# Nanobody design against a cyclic nucleotide-binding domain-containing protein

The target is a cyclic nucleotide-binding domain-containing protein from *Nocardioides*.

Target sequence (possibly a single domain): MAADPEIVEALGRTDLFSGLGRKHLTAIASQARLVHHAEGKDITEQGGGAAGFHLIKEGNASVHVNGQDRPGLGPGDYFGEISMIDGQPRSATVHAETEMTTISIPSWSFHPILEEEPEVAKVLLKVLCARLRAVESAR

Starting nanobody, numbered sequentially along the chain: QVQLVESGGGLVQSGDSLRLSCTASGRIIEYYSVGWYRQAPGKRRELVADIKTKGYTKYADSVKGRFTISRDNTKDTVYLQMNSLKPEDTAVYYCNARLPNGLLSYWGKGTQVTVSS

Predicted complex (target, then binder):
Amino acid sequence: MAADPEIVEALGRTDLFSGLGRKHLTAIASQARLVHHAEGKDITEQGGGAAGFHLIKEGNASVHVNGQDRPGLGPGDYFGEISMIDGQPRSATVHAETEMTTISIPSWSFHPILEEEPEVAKVLLKVLCARLRAVESAR
Amino acid sequence: QVQLVESGGGLVQSGDSLRLSCTASGRIIEYYSVGWYRQAPGKRRELVADIKTKGYTKYADSVKGRFTISRDNTKDTVYLQMNSLKPEDTAVYYCNARLPNGLLSYWGKGTQVTVSS
């Protein structure tokens, strides 16, 4: 399957997917679409079902957890990855502070890759371990 | 508790350089993306430079070519090298450490940079 080289490169720059080779990055990128979000729209809602993974290409967003705003996300940042992986409700609302373009991967299109490609799962486990250490260090 | 401490601010002349440091407690900075923000009186806080956990950087247009952000995870520190300083760079500079998805973040208390003509 063909994939946009810019999407492949953008995904590979994230901590989430940087441990994957080009074969797997290309497979994931082939499931991605560029999505436009109007300024002021909520892209995800806390507690809502997973719409997918979103990597910000252009624009800025804010993250709202339990009504508290946090410093925003911009190009190269992403969200929705936890719900994409585990299927559980989203932990935050993400609000477009400007017009935005995201590289978006639907959760349903990612799941078969996890089932068919154990190397992807192994890389993601290492990322999740690093995330756990970051949370433990915040205590 | 995670604490971020900025240092390196001061009063300098136009054209001078300063290096800001943002040091975290414990060995934790490697897990976070770190941004330098600044706020001048009467203005909104704005992003100046950002460095991801994987080392990729982003800069505000107003500082490109003059400022360099870097990280040294062995010292639990992120630096902002500010060259060719201008009076419009005068502000309180803050560091922010955040998870890549933004769900957890911390702010430092800030350090003043004043650039006279």

All structures and binding outcomes here are computed, and none has been measured.

## 1. Tyr32Leu and Lys52Arg

Set against the starting design, the first baseline, the Tyr32Leu/Lys52Arg variant has inferior predicted binding. In CDR1, Tyr32 rests on the target's helical Ala134 and hydrogen-bonds to its backbone, whereas leucine has no hydroxyl and makes no stable contact. In CDR2, Arg52 keeps the salt bridge to target Asp77 and adds a hydrogen bond to the backbone of target Pro75. Losing tyrosine is the likelier cost, though the edits are not separated.

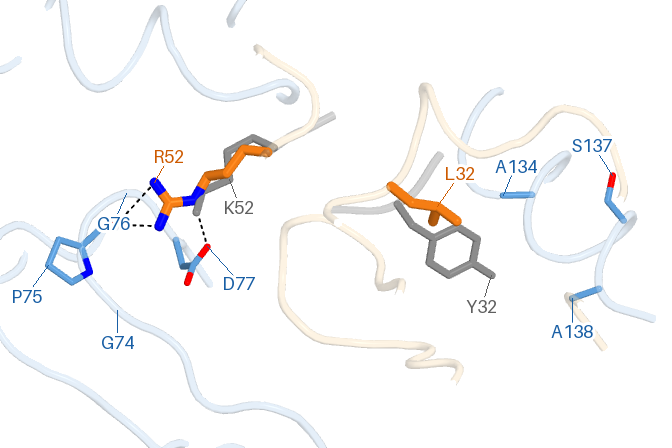
Lys52Arg and Tyr32Leu are shown with old side chains in gray, new ones in orange, and target residues, including Pro75, Asp77 and Ala134, in blue. Here and below, any dashes link polar atoms that lie close in one sampled model; the description keeps to bonds found in a majority of the models.

## 2. Gly102Ser

Gly102Ser is predicted to be strongly unfavorable for binding. In the baseline, this CDR3 glycine grazes target Val63, Arg70 and Leu73. The variant cannot be placed reliably on the target, so contacts do not explain the loss.

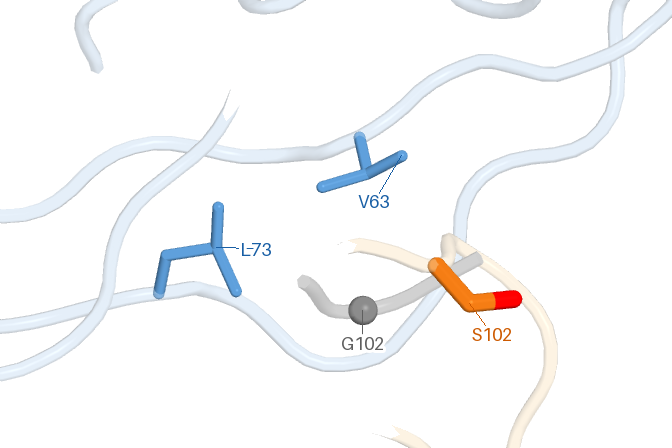
Gly102Ser is overlaid on the baseline pose beside target Val63 and Leu73.

## 3. Pro100Gly and Ser105Asp

With Pro100Gly and Ser105Asp in CDR3, the binder is predicted to fall far below the baseline. Pro100 sits against target Asp15 and Tyr78, while glycine only brushes the surface. Asp105 keeps the contact with target Pro71 and gains a salt bridge to target Arg70, but binder Tyr32 loses its hydrogen bond. Replacing a rigid proline may loosen the loop more than a new charge pair can offset.

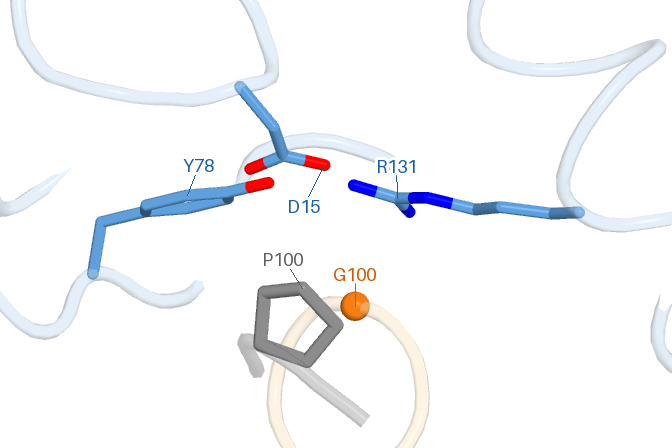
Pro100Gly is shown with target Asp15, Tyr78 and Arg131.

## 4. Gly102Gln

Compared with the baseline, the Gly102Gln variant has weaker computed binding. Where glycine makes only glancing contact, Gln102 lies against target Leu73 and bonds through its backbone to target Arg70. However, binder Tyr31, Lys52 and Leu99 lose contact with target Arg133, Gly76 and Arg131, respectively. Accommodating the longer side chain may shift the rest of the interface.

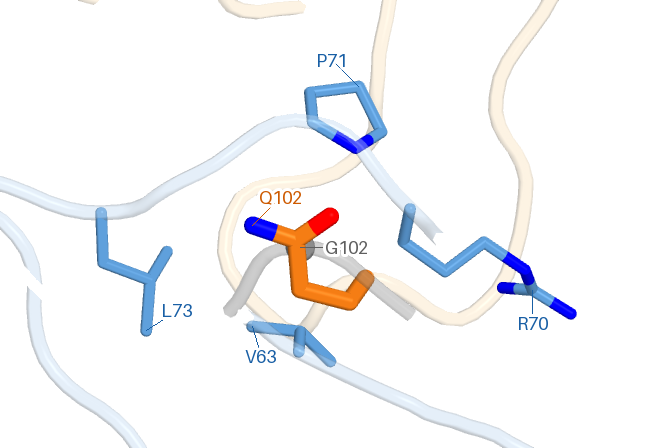
Gly102Gln is shown among target Val63, Arg70, Pro71 and Leu73.

## 5. Leu104Gly

Leu104Gly is highly unfavorable for modelled binding. Leu104 in CDR3 only skims target Arg70 and Ala138, so little direct contact is at stake. Yet without it, binder Tyr31, Tyr32 and Leu99 all lose interactions with the target's C-terminal helix. The leucine probably supports a loop shape that flexible glycine cannot hold.

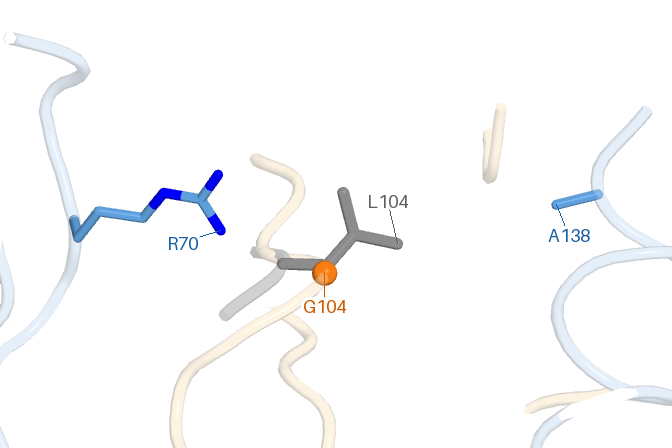
Leu104Gly appears with target Arg70 and Ala138.

## 6. Tyr31Ser and Tyr56Arg

With Tyr31Ser and Tyr56Arg in place, the binder is expected to underperform the baseline by a wide margin. Tyr31 in CDR1 covers target Ala130, Arg133 and Ala134, a helical patch that serine hardly reaches. In CDR2, Tyr56 lies against target Arg13, and arginine instead brings positive charges together. Both lost packing and repulsion plausibly contribute.

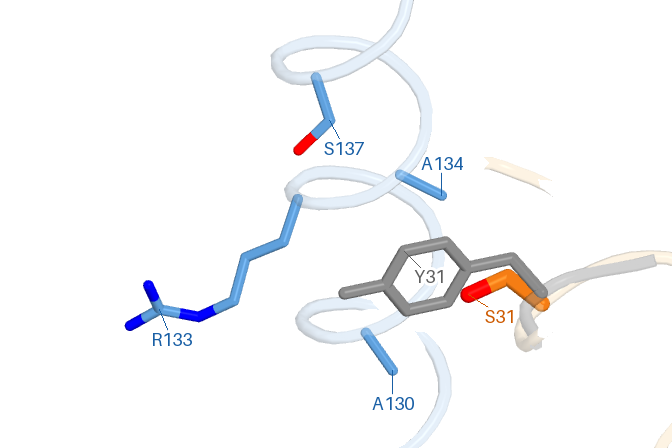
Tyr31Ser is shown with target Ala130, Arg133, Ala134 and Ser137.

## 7. Tyr31Arg and Lys54Arg

Against the baseline, the Tyr31Arg/Lys54Arg variant is predicted to bind less well. Arg31 still contacts target Ala130 and Ala134 but loses Arg133, a like charge. In CDR2, Arg54 retains target Asp15 and adds target Ser18 and a hydrogen bond to the target's Arg13 backbone. Those gains may not compensate for the missing aromatic ring.

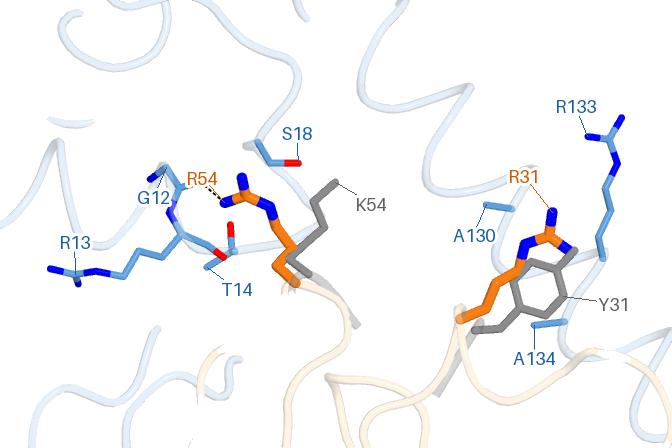
Lys54Arg and Tyr31Arg appear with target residues including Arg13, Ser18, Ala130, Arg133 and Ala134.

## 8. Thr53Ile

Thr53Ile is favorable for predicted binding, and this variant becomes the baseline. Threonine in CDR2 scarcely reaches target Asp15, while the larger isoleucine settles against it. Binder Lys54 also gains target Ser18, although binder Pro100 and Asn101 lose packing against target Asp15 and Glu81, respectively. Isoleucine keeps threonine's branched shape and probably fills the space beside this target loop better.

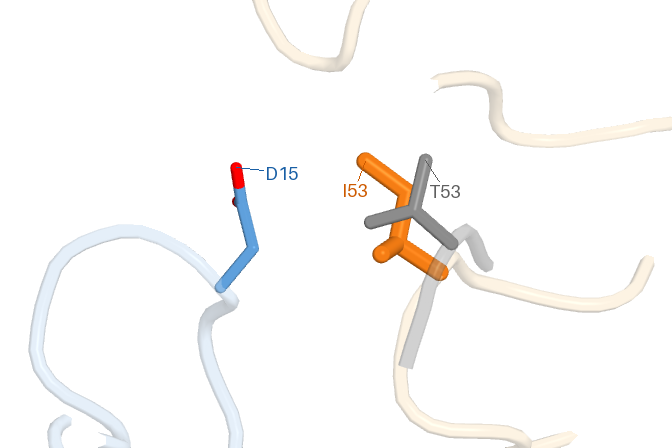
Thr53Ile is shown beside target Asp15.

## 9. Lys58Arg and Gly102Ser

With Lys58Arg and Gly102Ser, the binder is predicted to outperform the baseline, and both edits are carried forward. Lys58 in CDR2 only brushes target Pro75, whereas arginine lies on target Gly74 and forms a salt bridge with target Asp77. Ser102 adds a hydrogen bond to the backbone of target Pro71. The same serine fares very poorly in variant 2, so its effect seems to depend on context, here Ile53 and Arg58.

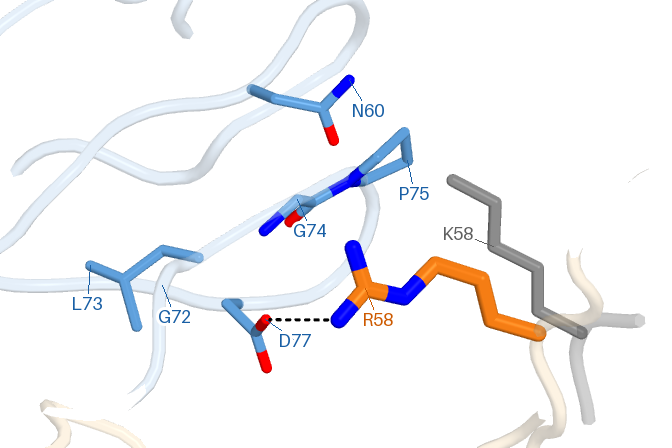
Lys58Arg is shown with target residues including Gly74, Pro75 and Asp77.

## 10. Leu103Glu

The Leu103Glu variant is about level with the baseline in computed binding and is not kept. This CDR3 position retains its backbone hydrogen bond to target Arg70. Glutamate turns the packing on target Ser91 into a hydrogen bond and adds target Val65 and Ala92, while binder Lys52 loses target Gly76. The cost of partly burying a charge may cancel the gains.

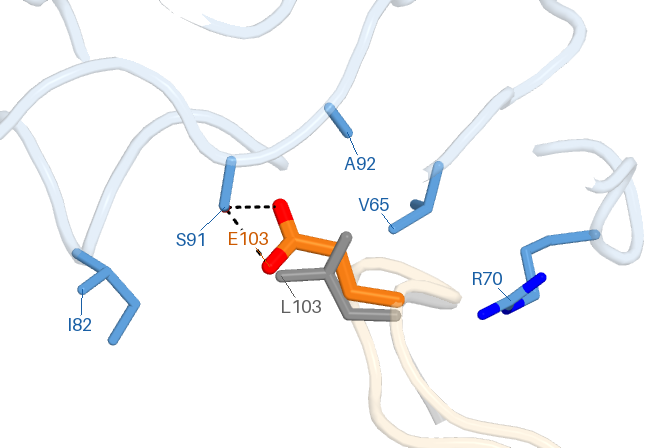
Leu103Glu appears among target Val65, Arg70, Ile82, Ser91 and Ala92.

## 11. Arg58Lys

Arg58Lys is predicted to be unfavorable for binding, so arginine stays. Lysine hydrogen-bonds to target Asn60 and rests on target Pro75, but gives up target Gly74 and the salt bridge to Asp77. This reversal isolates a benefit of Arg58. Since the charge is unchanged, arginine's reach and broad guanidinium group are the likely reasons.

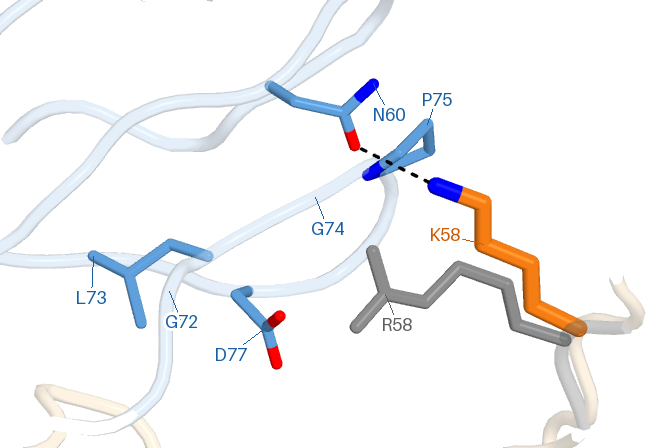
Arg58Lys is shown with target residues including Asn60, Gly74, Pro75 and Asp77.

## 12. Ser33Asn and Leu103Glu

With Ser33Asn and Leu103Glu in place, modelled binding surpasses the baseline, and both edits are kept. In CDR1, Ser33 has no stable target contact, and asparagine only grazes target Asp77. Glu103 keeps the backbone bond to target Arg70 and now forms a salt bridge with target Arg90, which leucine cannot do. Binder Leu99 also gains contact with target Arg131. Because Leu103Glu alone is neutral, Asn33 appears to matter, perhaps by positioning CDR3, but it is never tested without Glu103.

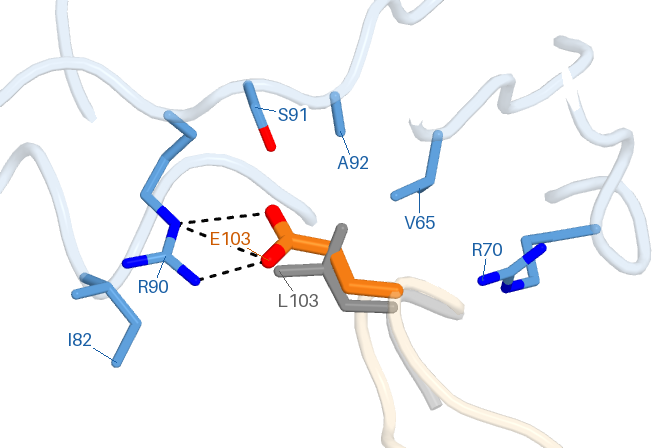
Leu103Glu is shown with target residues including Arg70, Arg90 and Ala92.

## 13. Tyr56Ser and Ser102His

Set against the baseline, the Tyr56Ser/Ser102His variant is far inferior in predicted binding. Ser56 loses most of tyrosine's contact with target Arg13. His102, like serine, sits against target Val63 and Leu73, but its hydrogen bond moves from the target backbone at Pro71 to Tyr78. Binder Asn101 loses its contact with target Phe79 and its bond to target Glu81. Either the missing tyrosine or a loop displaced by bulky histidine could be responsible.

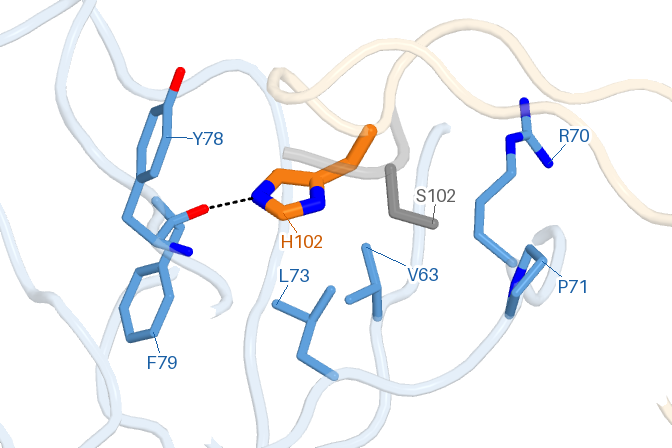
Ser102His appears with target residues including Val63, Pro71, Leu73 and Tyr78.

## 14. Ile53Val and Tyr106Arg

Together, Ile53Val and Tyr106Arg are strongly unfavorable for computed binding. In the baseline, Ile53 meets target Asp15, and Tyr106 in CDR3 covers target Ala138. Valine is shorter, and arginine seems a poor partner for a small nonpolar residue. The variant has no dependable binding geometry, however, so the cause is unresolved.

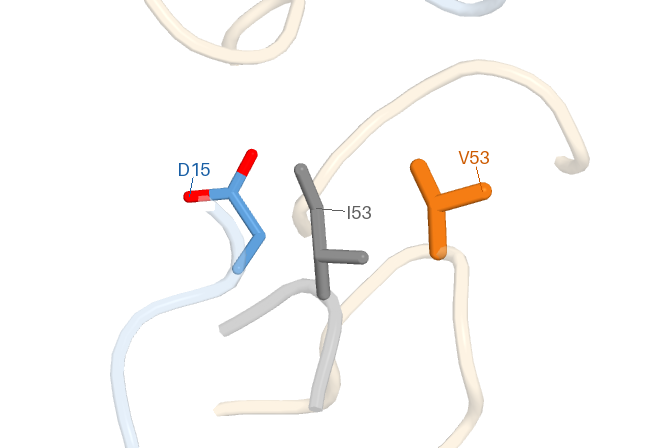
Ile53Val is shown beside target Asp15.

## 15. Tyr31Phe and Leu99Asn

With Tyr31Phe and Leu99Asn, the binder is predicted to fall well short of the baseline. Both original residues lie on the target's C-terminal helix, Tyr31 on Ala130 and Ala134, and CDR3's Leu99 on Arg131. Phenylalanine removes only a hydroxyl, whereas asparagine makes a hydrophobic position polar. The latter seems more disruptive, but the modelled complex is too uncertain to tell.

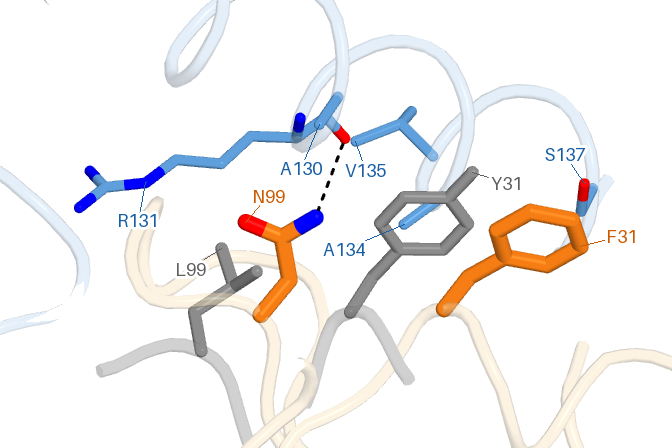
Tyr31Phe and Leu99Asn are shown with target residues including Ala130, Arg131 and Ala134.

## 16. Asn101Gly

Compared with the baseline, the Asn101Gly variant has much weaker predicted binding. Asn101 in CDR3 fits against target Phe79 and Glu81 and hydrogen-bonds to the latter, while glycine leaves only faint contacts. Binder Tyr32 and Ser102 also lose their bonds to the target backbone, suggesting that the asparagine anchors more than its own site.

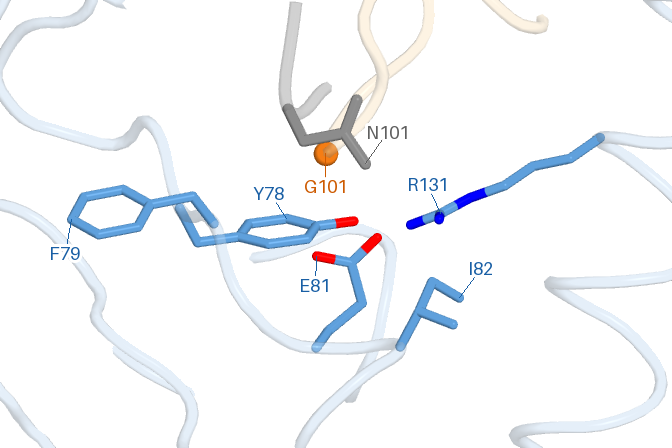
Asn101Gly appears with target residues including Tyr78, Phe79 and Glu81.

## The final design and what the target wants

Variant 12 is the best overall, carrying Ser33Asn, Thr53Ile, Lys58Arg, Gly102Ser and Leu103Glu. Its interface is modelled with confidence, and its predicted binding is far better than the starting design's.

Final sequence: QVQLVESGGGLVQSGDSLRLSCTASGRIIEYYNVGWYRQAPGKRRELVADIKIKGYTRYADSVKGRFTISRDNTKDTVYLQMNSLKPEDTAVYYCNARLPNSELSYWGKGTQVTVSS

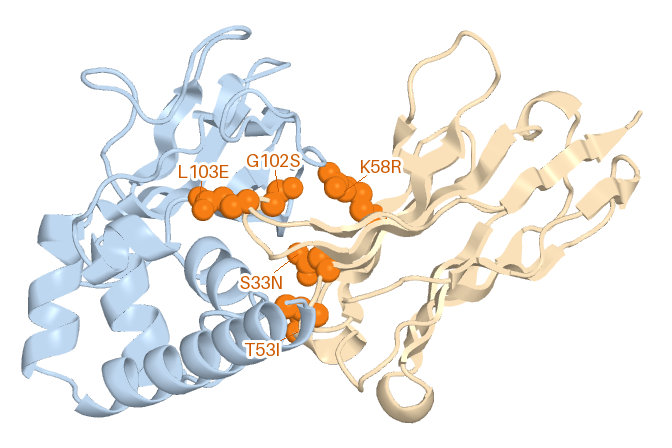
The final complex shows the target in pale blue and the binder in pale orange, with side chains that differ from the start as orange spheres.

Along the target's Ala130–Ala138 helix, the predictions favor aromatic and hydrophobic cover from binder Tyr31, Tyr32, Leu99 and Tyr106, with Tyr32 also bonding to the backbone. Near target Arg13 and Asp15, they favor the bulk of binder Tyr56 and Ile53. Of these residues, only Ile53 is supported by an edit made alone.

Target Asp77 pairs with positive side chains at binder positions 52, 58 and 98, and arginine is preferred to lysine at 58. In CDR3, the predictions favor Asn101 against target Glu81, a small hydrogen-bonding Ser102 when Ile53 and Arg58 are present, and an acidic Glu103 facing target Arg90 when Asn33 is present.

They disfavor glycine at binder positions 101 and 104, and probably 100. Large side chains at 102, smaller replacements for the interface tyrosines, and a positive charge at 56 beside target Arg13 also look best avoided. Extra contacts at an edited position often fail to improve predicted binding when established ones are lost elsewhere.